# Fitting a Nanobody to a Helix of Small, Greasy and Acidic Residues

The target is the flavoprotein alpha-component of sulfite reductase [NADPH] from Pseudoalteromonas, and the binder is a nanobody. The site centers on a helix that poses a mixed chemical problem. A135 and P138 offer small, nonpolar surfaces with little to grip, W136 is broad and greasy, and E127 and D131 add negative charge. A good binder has to cover the greasy parts closely without stranding the charged ones.

Structures and outcomes alike are computed, not measured: each effect reported here rests on how a structure prediction model scored the interface. Whether any of these designs really binds is unknown.

Target sequence: MKNLSIIVGSQMGSAEYVAEQIQEALVEHDIHATVHEHPVLSEIKDNAWLICTSTHGAGELPDNIQSFASDLAEVAQLTHLTYAVIGLGDSSYDQFNQAAKELDQHLASKGAVKLVDRLEVDAQSEELPEDIALAWLPQLLAKL

Starting nanobody: EVQLVESGGGLVQAGGSLRLSCVASGITSPLSPLAWYRQPPGNERDWVATIYLGVKIYADSVKGRFTVSRDNAKNTLYLQMNSLEPEDTATYYCWDFELRIWGQGTLVTVSS

A model of the two together, with the target as the first chain:
Amino acid sequence: MKNLSIIVGSQMGSAEYVAEQIQEALVEHDIHATVHEHPVLSEIKDNAWLICTSTHGAGELPDNIQSFASDLAEVAQLTHLTYAVIGLGDSSYDQFNQAAKELDQHLASKGAVKLVDRLEVDAQSEELPEDIALAWLPQLLAKL
Amino acid sequence: EVQLVESGGGLVQAGGSLRLSCVASGITSPLSPLAWYRQPPGNERDWVATIYLGVKIYADSVKGRFTVSRDNAKNTLYLQMNSLEPEDTATYYCWDFELRIWGQGTLVTVSS
């Protein structure tokens, strides 16, 4: 049995919905996922993380994960951690998926191990964000 | 026993196109997630594209240039590669997530 923390950054609920769909799908694969809609770093005990975040404003983190990111910046190293990132964004903006890119880079700089390349979900896509994430999920499962 | 056999690789000039095929030699599930991966010389195997339940997803480096498709009647997975760049040079593999099997690979070389 694997345990996964899904850490959500969402301003309008889209990243939250994607995370919930992934959590539901993971049950069929004997993975217990805990969705953190208001993540507090000290309360997250799992050593495997899935970051699922949109980008707010001109490339900023959603409000609900700004404290989490600030606390993360003070951590010296995360060499025990494995992770993956899903970014929700819109390629019509210059700062496409910037929040997800910055979190990905930050985790890697602290020695966390990326399981798969970051998934960039584009609002310009004809596919629904949750369908894109579910089609991607087998890649993550192969590494868990 | 199922085997996956890739074909269609070769030498092509930058800006050119190739279509790769991956044929299954046995019974496969039309519901299985199928993917293309590539291994650049001296590097690890990188994900390129997946088709699962009719949904197609792509690595950022190939979005807009590559199209994955599937013909279940022929047990064949395709990768249409357009606007090829030298960085696309790699051995291309197909992967079946349910059966956990790879094909033998087909070499694509893109010259500048």

Residues are numbered sequentially along each chain shown, not by an antibody scheme. In the starting model, the binder's P33, Y52 and F97 all touched the target's P138. V55 lay against E127, D131 and A135, I57 covered A135 and W136, and W47 met Q139.

## 1. S29N and F97M

This variant paired S to N at position 29, in CDR1, with F to M at position 97, in CDR3. S29 had no steady contact with the target, while F97 lay against the target's P138 and Q139.

The variant is expected to be a weaker binder than the start, so neither replacement was kept. The model did not settle on a reliable placement for it, so its new contacts can't be read, and the two replacements can't be told apart.

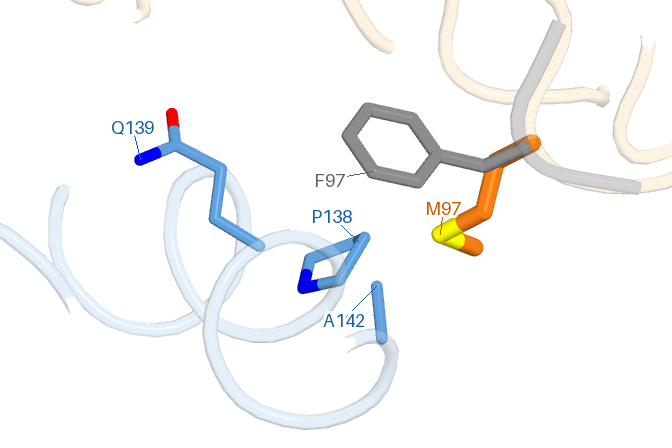
F97M, with the variant laid onto the earlier design's pose, near P138, Q139 and A142 of the target; old side chain gray, new one orange, target residues blue. Throughout, dashed lines are the polar contacts of just the one model drawn; the text follows the consensus of the predictions, so the two can differ.

## 2. R100N

A single replacement, R to N at position 100, changed CDR3. R100 had made no steady contact with the target.

The modelled interface improved by a large margin, and N100 was carried forward. The whole binder settled differently on the target. N100 now touched H29, in a target loop, the side chain of Y37 hydrogen-bonded to the backbone of P138, and T50 reached A135. D60 also moved away from E120, a residue of like charge. A shorter, uncharged polar side chain may simply fit better beside H29, though the shift in pose makes any single cause uncertain.

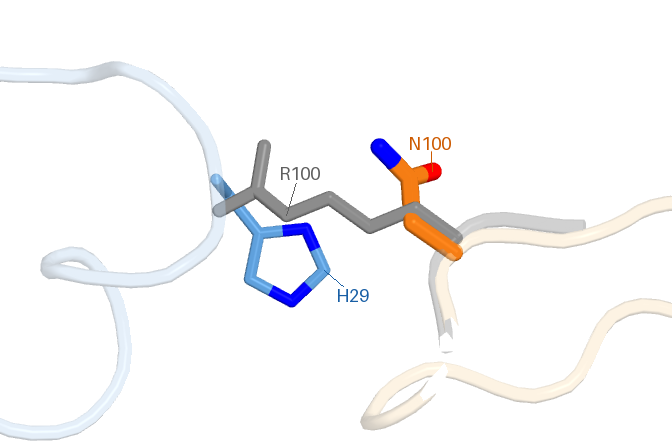
R100N beside the target's H29, with the old binder laid onto the new pose.

## 3. F97M

F to M at position 97 was now tried alone, on the new pose. Here F97 touched A25, H29, L137 and L141 of the target, and its backbone hydrogen-bonded to H29.

This variant came out ahead of the running best in the prediction, and M97 was kept. The backbone hydrogen bond to H29 remained, and the new side chain lay against L137, P138 and L141. Methionine is greasy and flexible, which probably helps it follow this uneven nonpolar surface.

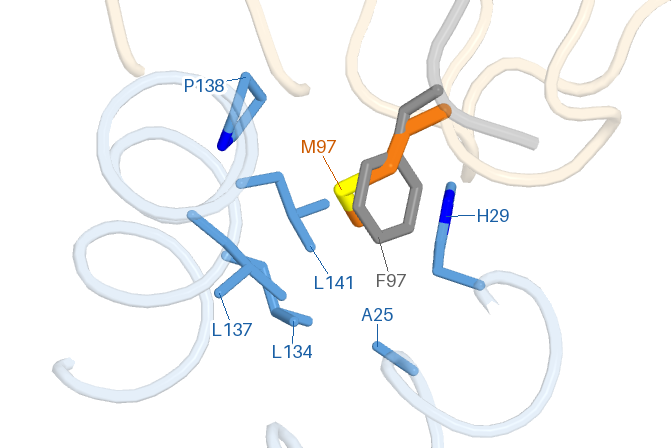
F97M among the target's A25, H29, L134, L137, P138 and L141.

## 4. S32L and P33I

Two neighbors in CDR1 changed together: S to L at position 32 and P to I at position 33. S32 had no steady contact, and P33 only grazed the target's L134 and P138.

Predicted affinity fell, and both replacements were dropped. L32 still found no steady partner, and I33 made the same marginal contacts as the proline before it. The contacts don't explain the loss.

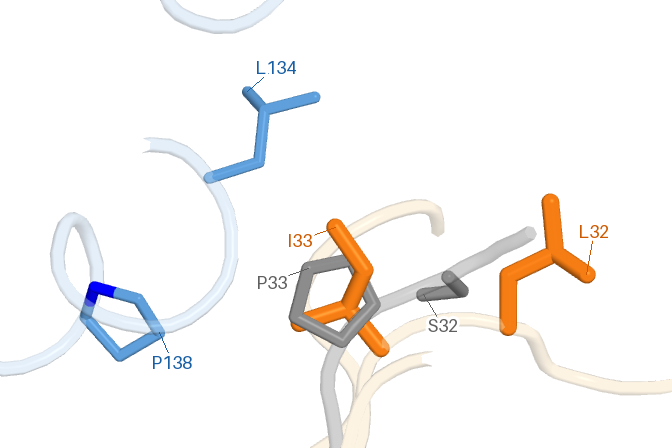
S32L and P33I near L134 and P138 of the target.

## 5. Y52R and M97W

This variant combined Y to R at position 52, in CDR2, with M to W at position 97. Y52 lay against D131, L134 and A135 of the target; M97 covered L137, P138 and L141.

The result was a large predicted loss, so the running best stood. On paper the contacts looked richer: R52 formed a salt bridge with D131, and W97 touched more residues than M97 had, with a hydrogen bond to E28. T50, however, lost its hydrogen bond to the backbone of A135. That may have contributed, but the contacts give no clear account of so large a drop.

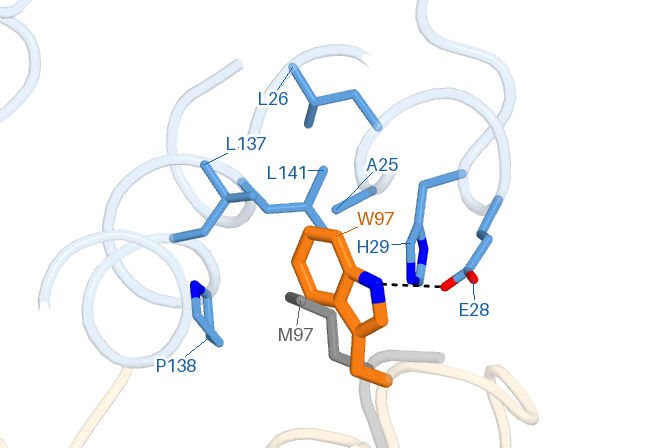
M97W among A25, L26, E28, H29, L137, P138 and L141 of the target.

## 6. I57S and M97L

I to S at position 57, in CDR2, came with M to L at position 97. I57 covered the target's A135 and W136, and M97 held its place against L137, P138 and L141.

The variant is expected to be a much weaker binder, and neither replacement was kept. S57 hydrogen-bonded to the backbone of A135 but no longer covered W136, and L97 lost L141. N100 even gained a hydrogen bond to the backbone of E28. Giving up greasy surface against W136 and L141 is a plausible cause, though the two losses can't be separated.

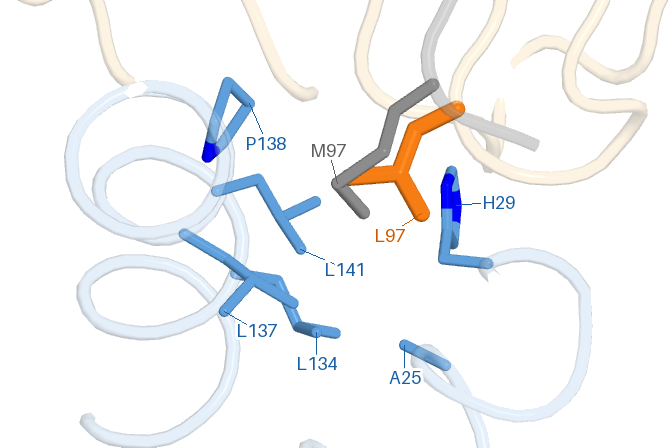
M97L among the target's A25, H29, L134, L137, P138 and L141.

## 7. T50I and V55I

Two CDR2 positions took isoleucine: T to I at position 50 and V to I at position 55. T50's side chain hydrogen-bonded to the backbone of A135 and touched A135 and P138. V55 lay against E127, D131, I132 and A135.

The modelled interface deteriorated sharply, leaving the running best unchanged. No dependable placement emerged, so there are no new contacts to interpret. Both replacements add bulk, and isoleucine can't make threonine's side-chain hydrogen bond; either could matter.

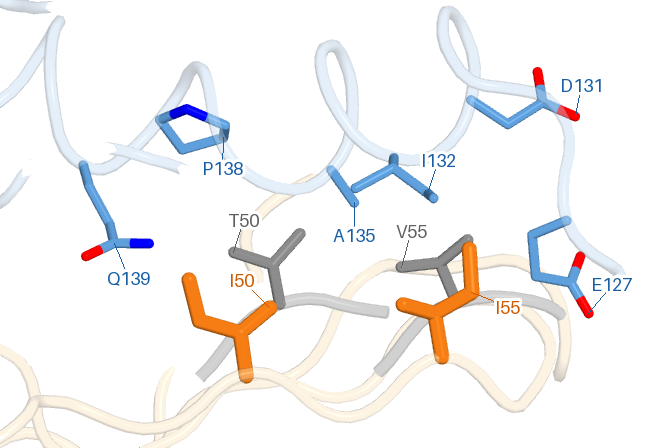
T50I and V55I near E127, D131, I132, A135, P138 and Q139 of the target.

## 8. Y52R and L53Y

Y to R at position 52 returned, this time with L to Y at position 53, also in CDR2. Y52 touched D131, L134 and A135 of the target, and L53 touched D131.

This variant fell far behind in the prediction and was set aside. The model gave no trustworthy pose, so it can't show whether R52 met D131 again. Opposite charge at position 52 was evidently not enough to offset whatever the pair disrupted.

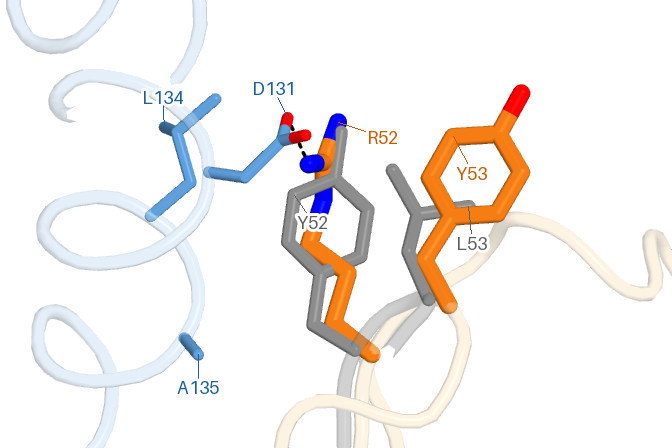
Y52R and L53Y near the target's D131, L134 and A135.

## 9. T50R and N100D

T to R at position 50 was joined by N to D at position 100. T50 held its hydrogen bond to the backbone of A135 and its contacts with A135 and P138, while N100 touched H29.

Predicted affinity dropped heavily, and both replacements were discarded. The binder's placement became uncertain, leaving the contacts unreadable. A long, charged arginine seems a poor match for the small, nonpolar surfaces of A135 and P138, but the aspartate may share the blame.

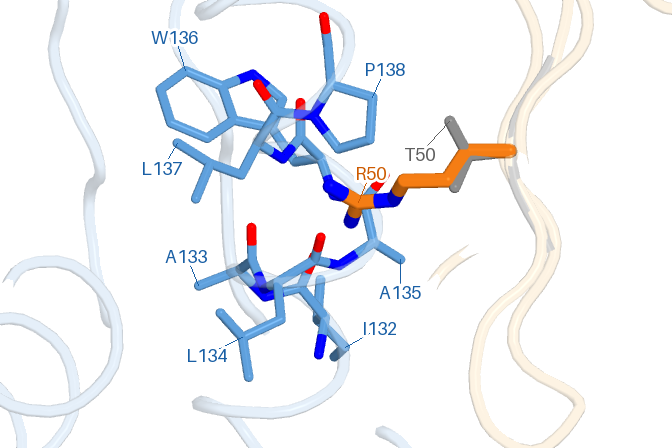
T50R, with the variant laid onto the earlier design's pose, near I132, A133, L134, A135, W136, L137 and P138 of the target.

## 10. P33I and Y52H

P to I at position 33 was tried again, now with Y to H at position 52. P33 still only grazed L134 and P138 of the target, and Y52 lay against D131, L134 and A135.

The modelled interface improved, and both replacements were carried forward. I33 now made firmer contact with L134. H52 hydrogen-bonded to D131 and kept its contact with A135. A compact, polar ring may suit an acidic residue next to a small alanine, although the pair leaves each replacement's share unknown.

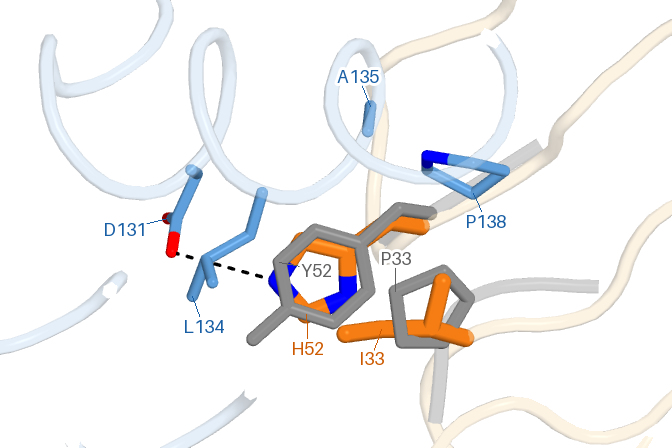
P33I and Y52H near the target's D131, L134, A135 and P138.

## 11. T50L and H52Y

T to L at position 50 came with H to Y at position 52, which restored the earlier tyrosine. T50 still bonded to the backbone of A135 and touched A135 and P138; H52 hydrogen-bonded to D131.

A large predicted loss followed, and the running best kept T50 and H52. The pose was again unreliable. Leucine is bulkier than threonine and has no polar group to bond with the backbone of A135, which may explain part of the drop.

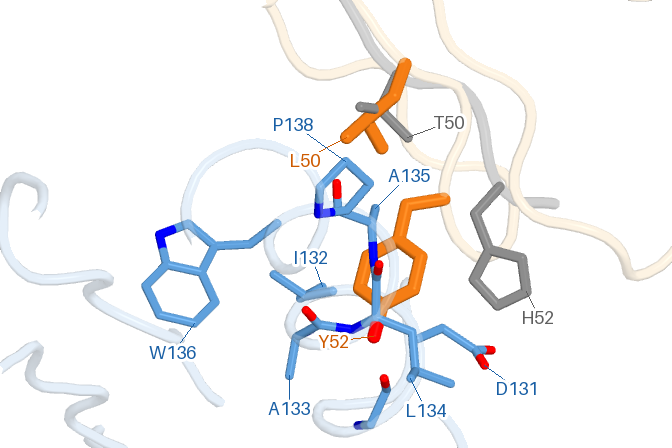
T50L and H52Y, with the variant laid onto the earlier design's pose, near E130, D131, I132, A133, L134, A135, W136 and P138 of the target.

## 12. H52K and N100L

H to K at position 52 was paired with N to L at position 100. H52 touched D131 and A135 of the target and hydrogen-bonded to D131, while N100 touched H29.

The variant is expected to be a far weaker binder, so it was not adopted. K52 formed a salt bridge with D131 and touched L134, and L100 still met H29. L53, however, lost its contact with D131. Leucine's lack of a polar group may count against it at position 100, but the surviving contacts don't account for the size of the loss.

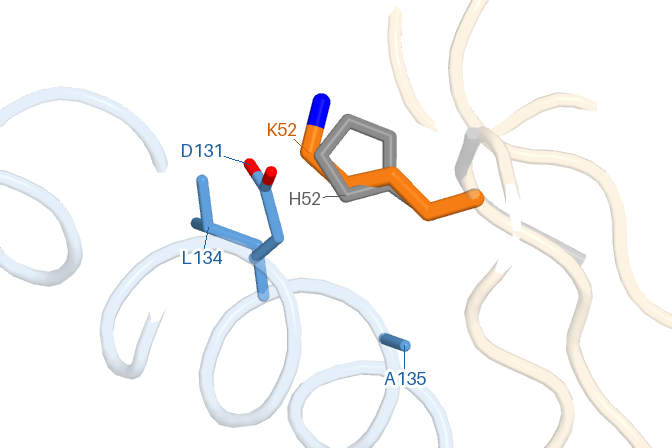
H52K near the target's D131, L134 and A135.

## 13. T50I and V55I, with I33 and H52 in place

The earlier isoleucine pair, T to I at position 50 and V to I at position 55, was repeated on the newer background. T50 and V55 had the same target contacts as before, including T50's hydrogen bond to the backbone of A135.

The modelled interface again deteriorated greatly, and T50 and V55 stayed. Once more there was no reliable pose to read. The repeat suggests that the pair's problem doesn't depend on the residues at positions 33 and 52, and added bulk remains a reasonable suspect.

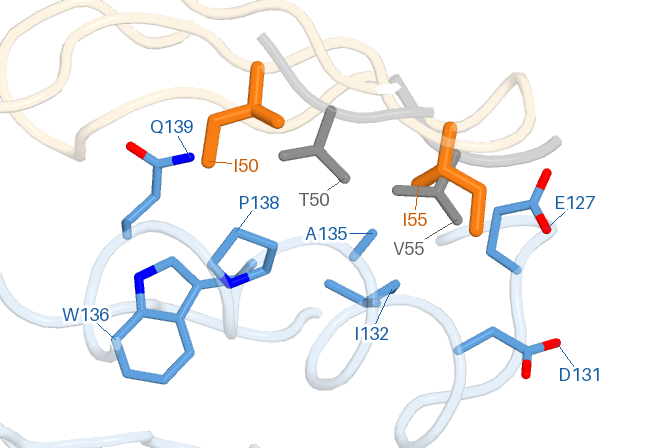
T50I and V55I near E127, D131, I132, A135, W136, P138 and Q139 of the target.

## 14. H52Y and V55Y

Both replacements brought in tyrosine: H to Y at position 52 and V to Y at position 55. H52 bonded to D131 of the target, and V55 nestled among E127, D131, I132 and A135.

Predicted affinity fell steeply, and neither tyrosine was kept. The model could not place the variant with confidence. Tyrosine is much larger than valine, so crowding at position 55 is a likely cause, though not an isolated one.

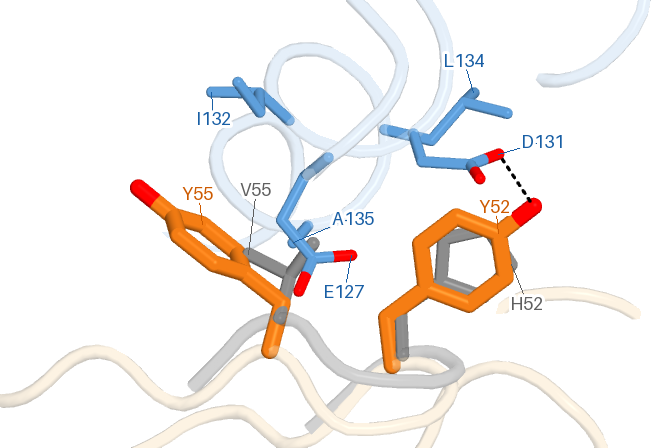
H52Y and V55Y near the target's E127, D131, I132, L134 and A135.

## 15. I57L and E98T

I to L at position 57 was combined with E to T at position 98, in CDR3. I57 covered A135 and W136 of the target, while E98 sat at the edge of contact with E28.

This variant came out ahead in the prediction, and both replacements were kept. L57 held the same two partners, and T98 stayed just as marginal. I33 gained P138 and H52 gained L134, but T50 and H52 lost their hydrogen bonds to A135 and D131. Removing a negative charge near E28 may have helped; the mixed contacts don't settle it.

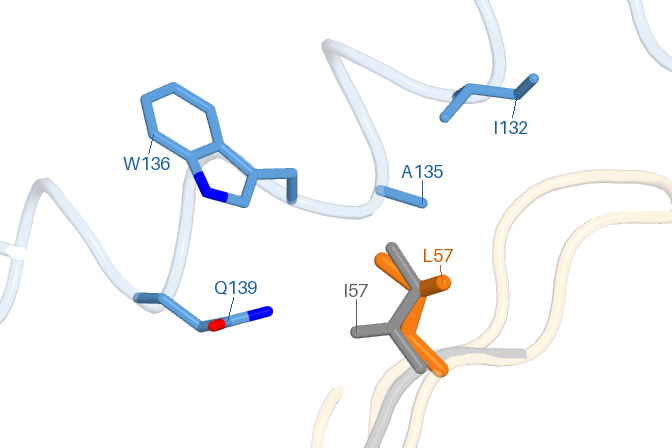
I57L near I132, A135, W136 and Q139 of the target.

## The overall best

The last variant is the overall best. It carries P33I, Y52H, I57L, F97M, E98T and R100N, and is predicted to be a far stronger binder than the start, with a confidently modelled interface.

Final nanobody: EVQLVESGGGLVQAGGSLRLSCVASGITSPLSILAWYRQPPGNERDWVATIHLGVKLYADSVKGRFTVSRDNAKNTLYLQMNSLEPEDTATYYCWDMTLNIWGQGTLVTVSS

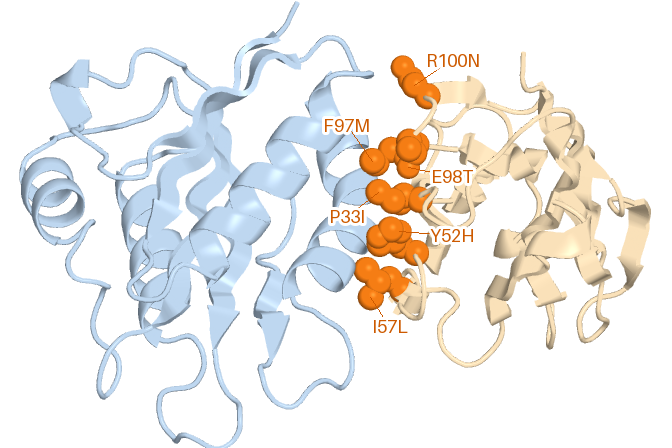
The whole final complex, with the target pale blue, the binder pale orange, and the side chains that differ from the start shown as orange spheres.

## What this target wants from a binder

The predictions favor a greasy CDR3 contact at position 97, where methionine covers L137, P138 and L141. Its gain over phenylalanine was isolated, but only once N100 was in place. Position 100 favors asparagine beside H29 and E28. Its gain over arginine was also isolated, while aspartate and leucine fell far behind in mixed pairs.

In CDR2, position 50 favors a small, polar threonine against A135. Isoleucine, leucine and arginine all came with large predicted losses, always alongside another replacement. Position 55 favors compact valine over isoleucine or tyrosine, with the same caveat. Position 57 favors a greasy side chain over A135 and W136: leucine was in a winning pair, serine in a losing one.

Position 52 favors histidine near D131, though never in isolation. Arginine and lysine could each form a salt bridge there, yet their variants fared much worse, so matching charge alone is a poor guide. Isoleucine at position 33 did well only in its second pairing, so its value is less certain. Y37, W47 and W95 also touch the target in the final model, but were never varied.

Overall, the predictions favor close greasy cover along the helix, small side chains over A135, and modest polar groups near D131 and H29. They advise against extra bulk at positions 50 and 55, and against trusting a longer list of contacts to mean a better interface.